# Nanobody substitutions against a bacterial DUF433 domain-containing protein

Target, a bacterial DUF433 domain-containing protein: MPTVKGLKHPYIIKKKGVQGGRPVIAGTRIPVSTVIFWYKAGKEIYEILDMYPQLNPSQIHDALSYYYDHKEEMEEEIVLMQNENLWQKRYPSGKGVARTAER

Starting nanobody (the binder), numbered sequentially: QVQLVESGGGLVQAGGSLRLSCAASGYTLDTYTIGWFRQAPGKEREGVAAMFLIVDIALYADSVKGRFTISRDKGKNTVYLQMDSLKPEDTATYYCAAGDPLRDPSGDLQWGQGTQVTVSS

A model of the two together, with the target as the first chain:
């Protein structure tokens, strides 16, 4: 089945000047990576909606869909976000990211 | 909050290996970011490696990339630093630190007490 161009992830945009061009929920400055972090931390959808009351369930589910379609990009964004906030002044700028998976 | 205890330091000859452990108690590390730092006498503390546990991704300082590996054991709530091909310049007190900027927006790190690594020629 052909996919309809332009309908994939209708609530997610990248806009110059907003969050450095990172994917955000349209009409907000909320990064997809922020929503994904809380979801992976075990928050229920209603808890995320309580944290971001301007959002609706369709936007959250679209962010999750976007994450799985762009998993490597989004996980690197989560790392960069945390590195900027916690580690960048204390951890030398790494030139590579090594994935270490615990099985 | 989270309590961190390092172990595994010691004296080793150049070219040798050590494995440091950072055992956490008080909280499960699932959402934390854990880093290893080191400080040699007369020098500033520098970052060595970090592991972003929510996504299981590691970063390394260029000086240790390819020689050091950070890993974790979820069952033991422990993060490890495997140090191979050790050099005298790796001599330092090694500290683990943990942070969770979304849970604690202040960005304060919780630090262990440190473990000494001495690499002789």
């Amino acid at each position: 089945m052909p996919t309809v161009k332009g309908l994939k992830h209708p609530y997610i945009i990248k806009k110059k000047g907003v969050q450095g061009g990172r994917p955000v929920i349209a009409g907000t400055r909320i990064p997809v990576s922020t929503v994904i972090f809380w979801y992976k931390a075990g928050k229920e959808i209603y808890e995320i909606l309580d944290m971001y009351p301007q959002l609706n369930p369709s936007q959250i589910h679209d962010a999750l869909s976007y994450y799985y379609d762009h998993k490597e990009e989004m996980e690197e964004e989560i790392v960069l976000m945390q590195n900027e906030n916690l580690w960048q002044k204390r951890y030398p700028s790494g030139k590579g990211v090594a994935r270490t998976a615990e099985r | 909050q989270v309590q961190l205890v390092e172990s595994g330091g010691g004296l080793v000859q150049a070219g040798g290996s050590l494995r440091l452990s950072c055992a956490a108690s008080g909280y499960t590390l699932d959402t934390y970011t854990i880093g290893w730092f080191r400080q040699a006498p007369g020098k500033e503390r520098e970052g060595v490696a970090a592991m972003f546990l929510i996504v299981d991704i590691a970063l390394y300082a260029d000086s240790v990339k390819g020689r050091f590996t950070i890993s974790r054991d979820k069952g033991k709530n422990t993060v490890y630093l495997q140090m191979d091909s050790l050099k005298p310049e790796d001599t330092a007190t090694y500290y683990c630190a943990a942070g969770d900027p979304l849970r604690d927006p202040s960005g304060d790190l919780q630090w262990g007490q440190g473990t000494q690594v001495t690499v002789s020629s």

All structures and binding effects are computed rather than measured, and may be mistaken.

## p.Leu102Pro

The takeaway for p.Leu102Pro is that predicted binding holds about steady. In binder CDR3, Leu102 lies against target Phe37 and Trp38, whereas the more compact proline reaches only Phe37. Binder Ile57 also loses contact with target Glu75. Neither loss appears costly here, and the starting design remains the parent sequence.

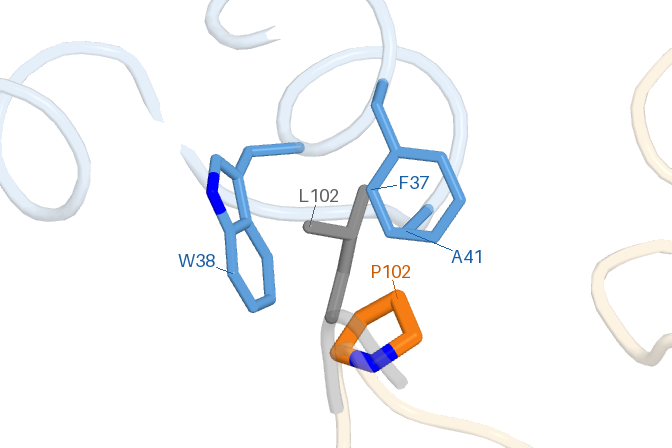
Binder p.Leu102Pro near target Phe37, Trp38 and Ala41, with the old binder overlaid on the new pose (old side chain gray, new orange, target residues blue). The close-ups each come from a single predicted structure, whose polar contacts are dashed; the text goes by what most predictions agree on, which may be fewer bonds.

## p.Gly99Arg and p.Leu109Tyr

Under p.Gly99Arg and p.Leu109Tyr, both in CDR3, the interface is predicted to weaken. In the parent sequence, Gly99 grazes target Leu86, and Leu109 rests against target Trp87 and Arg90. The variant cannot be placed reliably on the target. Both replacements are larger and may cause crowding, but their effects cannot be separated. Neither is kept.

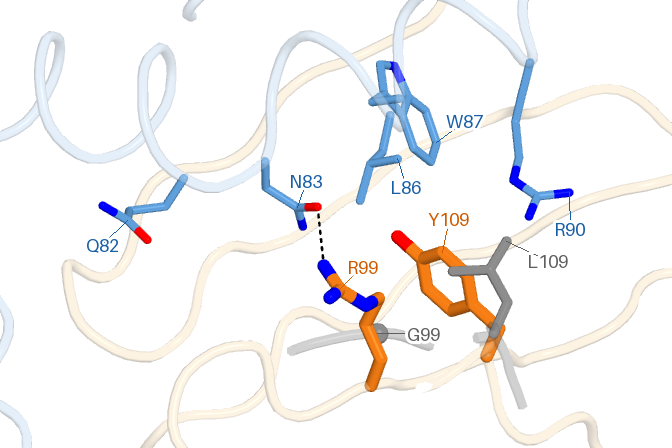
Binder p.Gly99Arg and p.Leu109Tyr with target Gln82, Asn83, Leu86, Trp87 and Arg90.

## p.Pro101Tyr and p.Leu102Trp

Adding p.Pro101Tyr and p.Leu102Trp to CDR3 should make binding tighter. Pro101 touches only target Leu86, while tyrosine also reaches target Met81 and Asn85. Trp102 keeps leucine's contacts with target Phe37 and Trp38, adds Ser33, Thr34, Ile78, Met81 and Gln82, and hydrogen-bonds to Thr34.

The pose shifts, bringing binder Arg103 against target Trp38 and separating binder Ile57 from target Glu75. The two aromatic rings plausibly help by covering more of this largely hydrophobic helical surface. The pair enters the parent sequence.

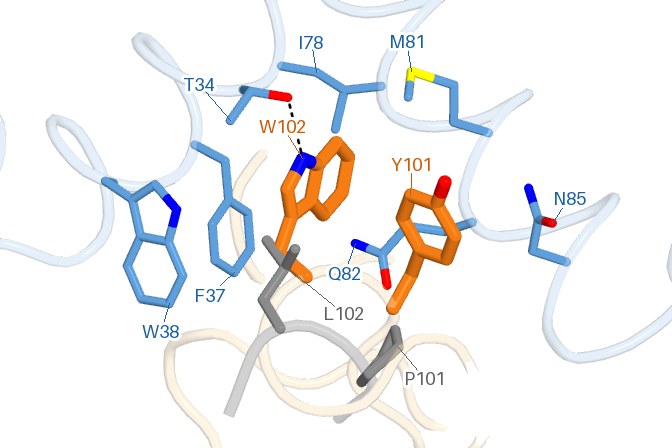
Binder p.Pro101Tyr and p.Leu102Trp with target Thr34, Phe37, Trp38, Ile78, Met81, Gln82 and Asn85.

## p.Gly99Asn

For the complex, p.Gly99Asn is a predicted affinity-reducing change. Glycine sits at the edge of target Leu86, but asparagine finds no consistent partner, and binder Tyr101 loses its own contact with Leu86. A side chain here may disturb the shape of CDR3. Gly99 stays.

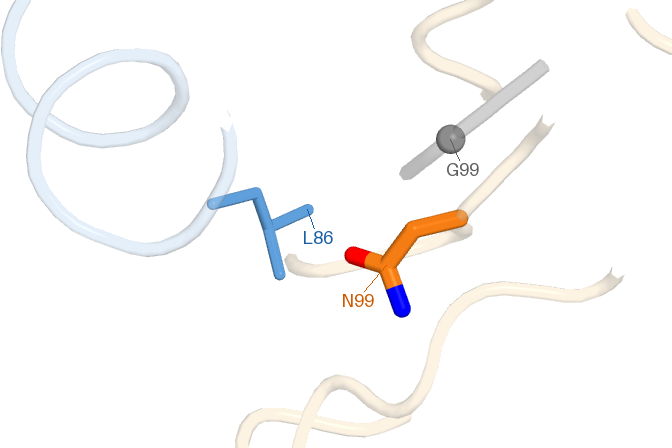
Binder p.Gly99Asn with target Leu86.

## p.Leu59Phe

With p.Leu59Phe, predicted affinity is roughly retained from the parent sequence. This CDR2 leucine contacts target Val79, whereas phenylalanine meets target Gln82, Glu84 and Trp87 in a different pose. The ring seems to exchange one set of contacts for another without net benefit, and it is not adopted.

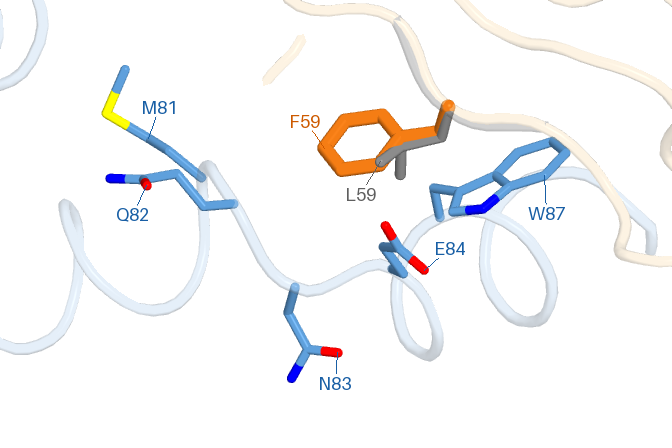
Binder p.Leu59Phe with target Met81, Gln82, Asn83, Glu84 and Trp87, the old binder overlaid on the new pose.

## p.Asp108Ser

For p.Asp108Ser, the computed consequence is that binding improves. Asp108 in CDR3 forms a salt bridge with target Arg90, and serine makes no lasting target contact. The pose shifts, however: binder Phe37 comes against target Arg90, and binder Trp36 and Ala49 gain backbone hydrogen bonds to target Tyr91. Releasing the salt bridge may let the framework settle more favorably on the target. Ser108 is carried forward.

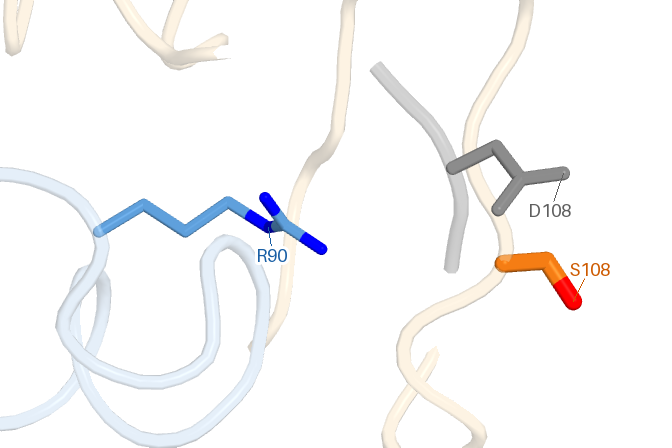
Binder p.Asp108Ser with target Arg90.

## p.Gly99Ser

The takeaway for p.Gly99Ser is that predicted binding deteriorates sharply. In place of glycine's marginal contact with target Leu86, serine hydrogen-bonds to target Asn85. In the shifted pose, binder Ala50, Leu59 and Gly107 gain interactions with target Trp87, Arg99 and Arg90, respectively. Binder Thr33, Trp36 and Phe37 lose theirs with target Trp87, Tyr91 and Arg90.

This exchange does not readily explain so large a decline. Together with the asparagine and arginine variants, it suggests that the loop needs glycine's small size or backbone freedom. Gly99 is retained.

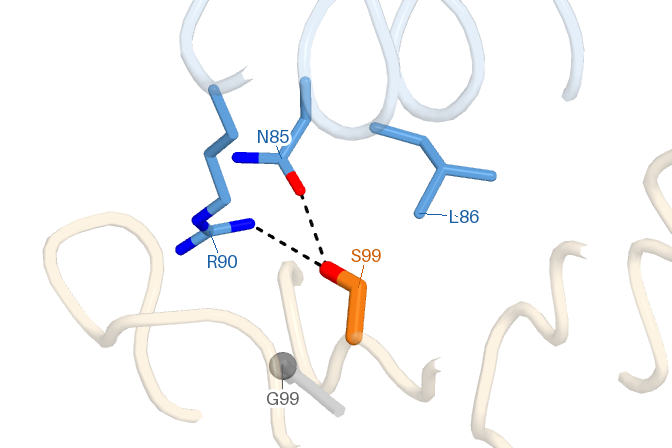
Binder p.Gly99Ser with target Asn85, Leu86 and Arg90.

## p.Tyr101Arg

Under p.Tyr101Arg, the modelled interface becomes much weaker. Tyrosine lies against target Asn85, whereas arginine hydrogen-bonds to the backbone of target Met81 and makes a backbone hydrogen bond with target Gln82. Elsewhere, binder Phe37 leaves target Arg90 and Tyr91, and binder Phe52 leaves target Trp87. The new polar bonds apparently cannot make up for the ring and the lost packing, so Tyr101 stays.

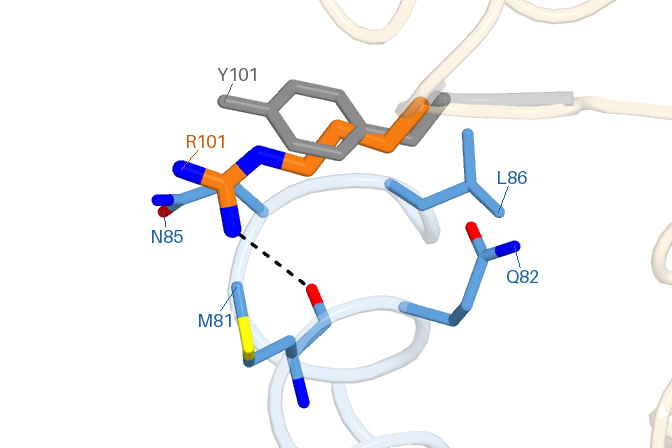
Binder p.Tyr101Arg with target Met81, Gln82, Asn85 and Leu86.

## p.Ile34Leu and p.Leu109His

Adding p.Ile34Leu and p.Leu109His should make binding far weaker. Ile34 in CDR1 only brushes target Trp87, while Leu109 contacts target Leu86 and Trp87. No dependable arrangement of the complex emerges for the variant. A polar histidine may suit that hydrophobic patch poorly, although the CDR1 substitution could also be responsible. Both are discarded.

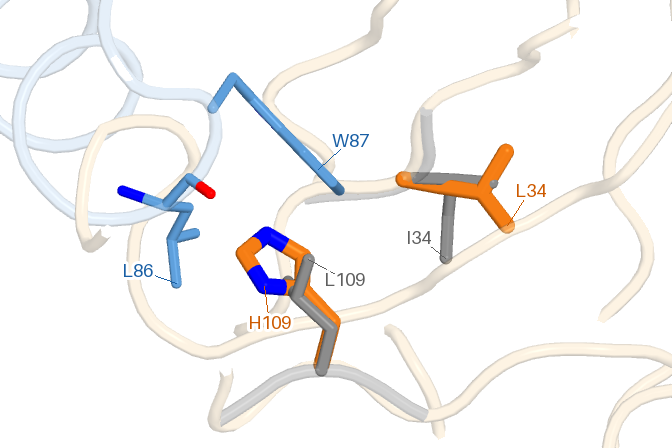
Binder p.Ile34Leu and p.Leu109His with target Leu86 and Trp87, the variant overlaid on the earlier pose.

## p.Ala98Val and p.Gly107Asp

Together, p.Ala98Val and p.Gly107Asp in CDR3 are expected to reduce affinity. Neither alanine nor valine at binder position 98 consistently contacts the target. Gly107 skims target Asn85 and Leu86, which aspartate fails to do, and the binder adopts a different pose. These few contacts explain little, and an altered loop shape is only a possibility. The parent sequence is unchanged.

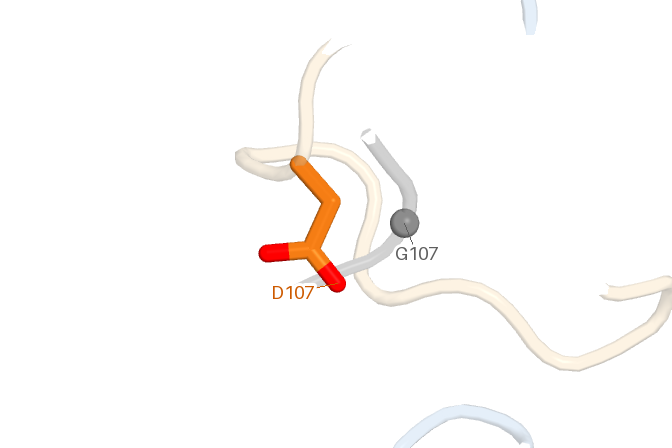
Binder p.Gly107Asp, the old binder overlaid on the new pose, with no target residue near enough to draw.

## p.Thr31Asp and p.Thr33Tyr

With p.Thr31Asp and p.Thr33Tyr in CDR1, predicted affinity is greatly diminished versus the parent sequence. Thr31 contacts target Ala41, and Thr33 hydrogen-bonds to target Gln82 while resting against target Trp87. The variant's placement is uncertain. Aspartate would put charge beside a nonpolar residue, and tyrosine may be too long to preserve the hydrogen bond; either could contribute. Both threonines stay.

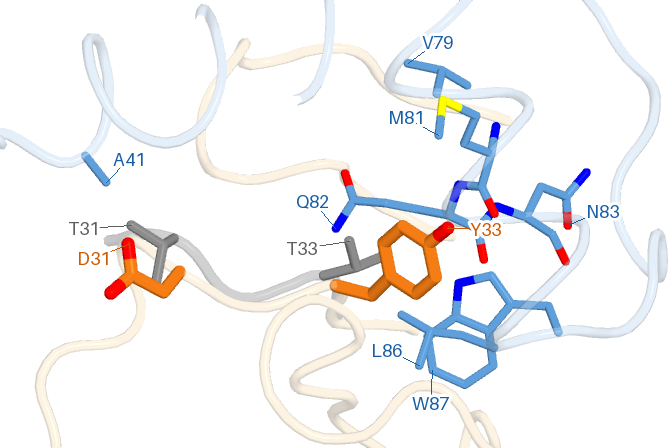
Binder p.Thr31Asp and p.Thr33Tyr with target Ala41, Gln82, Trp87 and nearby residues, the variant overlaid on the earlier pose.

## p.Trp102Leu

For the reversion p.Trp102Leu, the computed consequence is that binding worsens markedly. Leucine keeps target Phe37 and Trp38 but gives up target Ser33, Thr34, Ile78, Met81 and Gln82, including the Thr34 hydrogen bond. This single substitution isolates tryptophan's advantage over leucine in the current parent sequence, probably owing to its wider coverage and hydrogen-bonding ring. Trp102 remains in place.

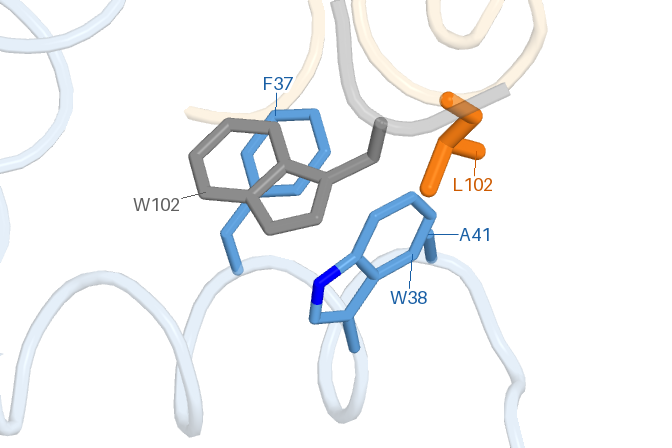
Binder p.Trp102Leu with target Phe37, Trp38 and Ala41, the old binder overlaid on the new pose.

## p.Trp102Pro and p.Leu109Ile

The takeaway for p.Trp102Pro with p.Leu109Ile is that predicted binding improves. Of tryptophan's partners, proline keeps only target Phe37 and Met81. Ile109 holds target Leu86 but not Trp87. As the pose shifts, binder Tyr101 gains contact with target Met81, while binder Trp36, Ala49 and Ala50 lose their interactions with target Tyr91.

The mostly lost contacts do not account for the gain. Proline may stiffen CDR3 in a shape that suits this version of the loop, although it brought no benefit in the starting design and isoleucine may matter as much. Both join the parent sequence.

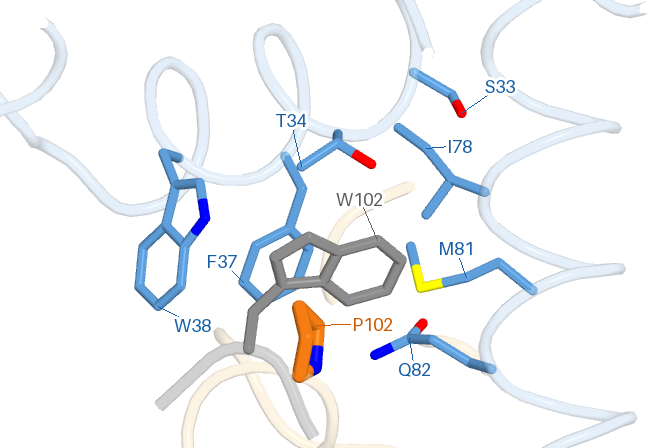
Binder p.Trp102Pro with target Ser33, Thr34, Phe37, Trp38, Ile78, Met81 and Gln82.

## p.Phe52Val and p.Ser108Pro

Under p.Phe52Val and p.Ser108Pro, the interface is expected to become weaker. Phe52 in CDR2 spans target Val79, Gln82 and Asn83, whereas valine only grazes target Met81 in a different pose. Ser108 lightly touches target Arg90, and proline instead meets target Tyr91. Removing a broad ring from the target helix is a plausible cause, but proline's share is unresolved. Neither is kept.

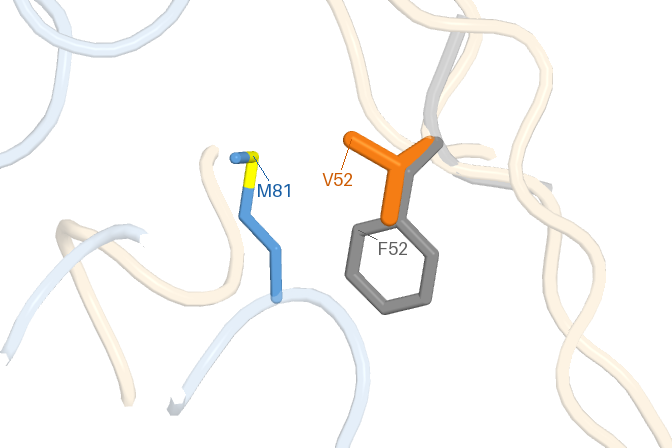
Binder p.Phe52Val with target Met81, the old binder overlaid on the new pose.

## p.Val55Leu and p.Tyr101Pro

Adding p.Val55Leu and p.Tyr101Pro should weaken binding considerably. Val55 in CDR2 fits against target Lys40, Glu75 and Ile78. Tyr101 contacts target Met81 and Asn85 and makes a backbone hydrogen bond with target Gln82. The variant has no reliable pose. Proline lacks both the aromatic ring and a backbone NH, and leucine may crowd valine's site, so either could be at fault. The pair is rejected.

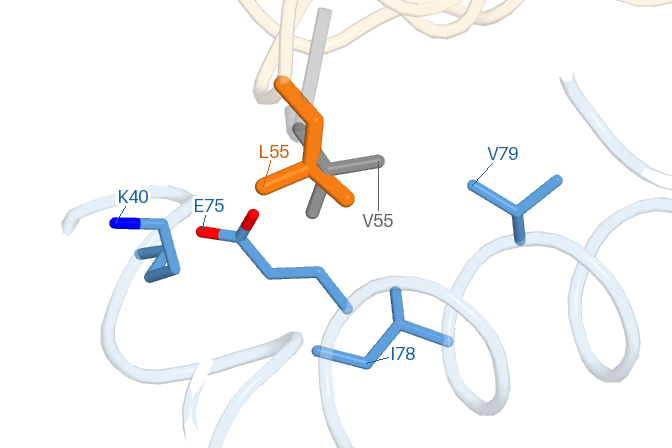
Binder p.Val55Leu with target Lys40, Glu75, Ile78 and Val79.

## p.Gly35Phe and p.Ile109Thr

In combination, p.Gly35Phe and p.Ile109Thr are predicted to be strongly affinity-reducing. Gly35 in CDR1 scarcely reaches target Trp87, while phenylalanine contacts target Trp87 and Tyr91 in a different pose. Threonine loses isoleucine's contact with target Leu86. The new ring may displace the binder, or the smaller, more polar threonine may leave Leu86 uncovered. The parent sequence stands.

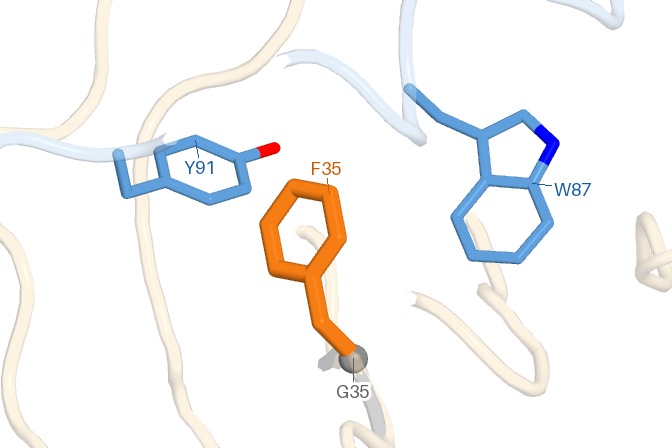
Binder p.Gly35Phe with target Trp87 and Tyr91, the old binder overlaid on the new pose.

## p.Thr33Tyr and p.Pro102Glu

With p.Thr33Tyr and p.Pro102Glu, computed affinity falls far below that of the parent sequence. Thr33 hydrogen-bonds to target Gln82 and touches target Leu86, while Pro102 sits against target Phe37 and Met81. The variant cannot be positioned with confidence. Glutamate would bring charge to a hydrophobic site, and tyrosine at binder position 33 again accompanies a steep decline, though it is never tested alone. Neither is adopted.

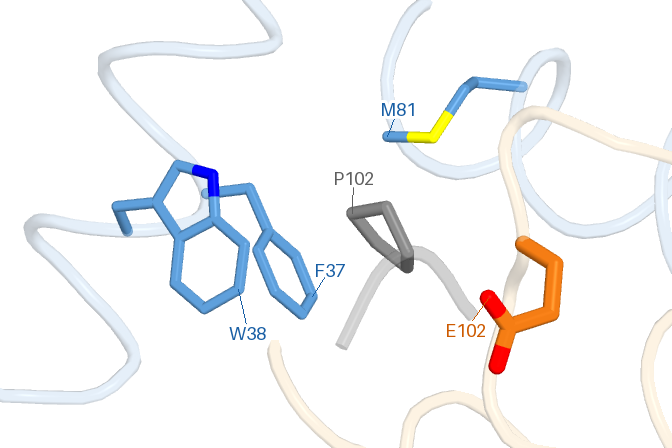
Binder p.Pro102Glu with target Phe37, Trp38 and Met81, the variant overlaid on the earlier pose.

## The resulting design

The best design carries p.Pro101Tyr, p.Leu102Pro, p.Asp108Ser and p.Leu109Ile, all in CDR3. It is predicted to bind far better than the starting design, with moderate confidence in the modelled interface.

Final nanobody: QVQLVESGGGLVQAGGSLRLSCAASGYTLDTYTIGWFRQAPGKEREGVAAMFLIVDIALYADSVKGRFTISRDKGKNTVYLQMDSLKPEDTATYYCAAGDYPRDPSGSIQWGQGTQVTVSS

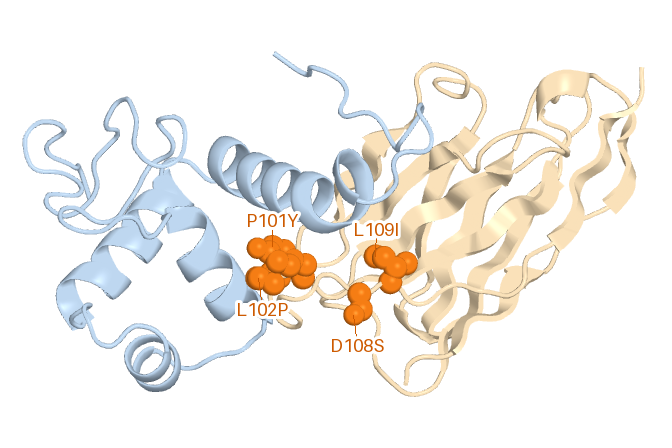
The whole final complex, with the target pale blue, the binder pale orange and side chains that differ from the start as orange spheres.

## What the predictions favor

The predictions favor largely uncharged, hydrophobic coverage of the target's helices. In CDR3, this means aromatic Tyr101 against target Met81 and Asn85, and an aliphatic residue at binder position 109 against target Leu86. Binder position 102, facing target Phe37, depends on context: tryptophan surpasses leucine, and proline does better still when accompanied by Ile109. Glycine is preferred at binder position 99, and serine over aspartate at 108, despite the lost salt bridge.

The rest of the interface relies largely on original residues. Binder Thr31 meets target Ala41, and the small, polar Thr33 hydrogen-bonds to target Gln82. Hydrophobic Phe52, Ile54, Val55, Ile57 and Leu59 in CDR2 cover a surface that includes target Phe37, Lys40, Ile78 and Val79, while binder Phe37 and Ala50 meet target Trp87.

The predictions most clearly disfavor asparagine or serine at binder position 99, arginine at 101, and a return from tryptophan to leucine at 102. Paired substitutions also suggest avoiding bulk at binder positions 33 and 35, a small side chain at 52, charge at 102 and polar residues at 109. An added hydrogen bond or contact is not enough on its own to improve predicted binding to this target.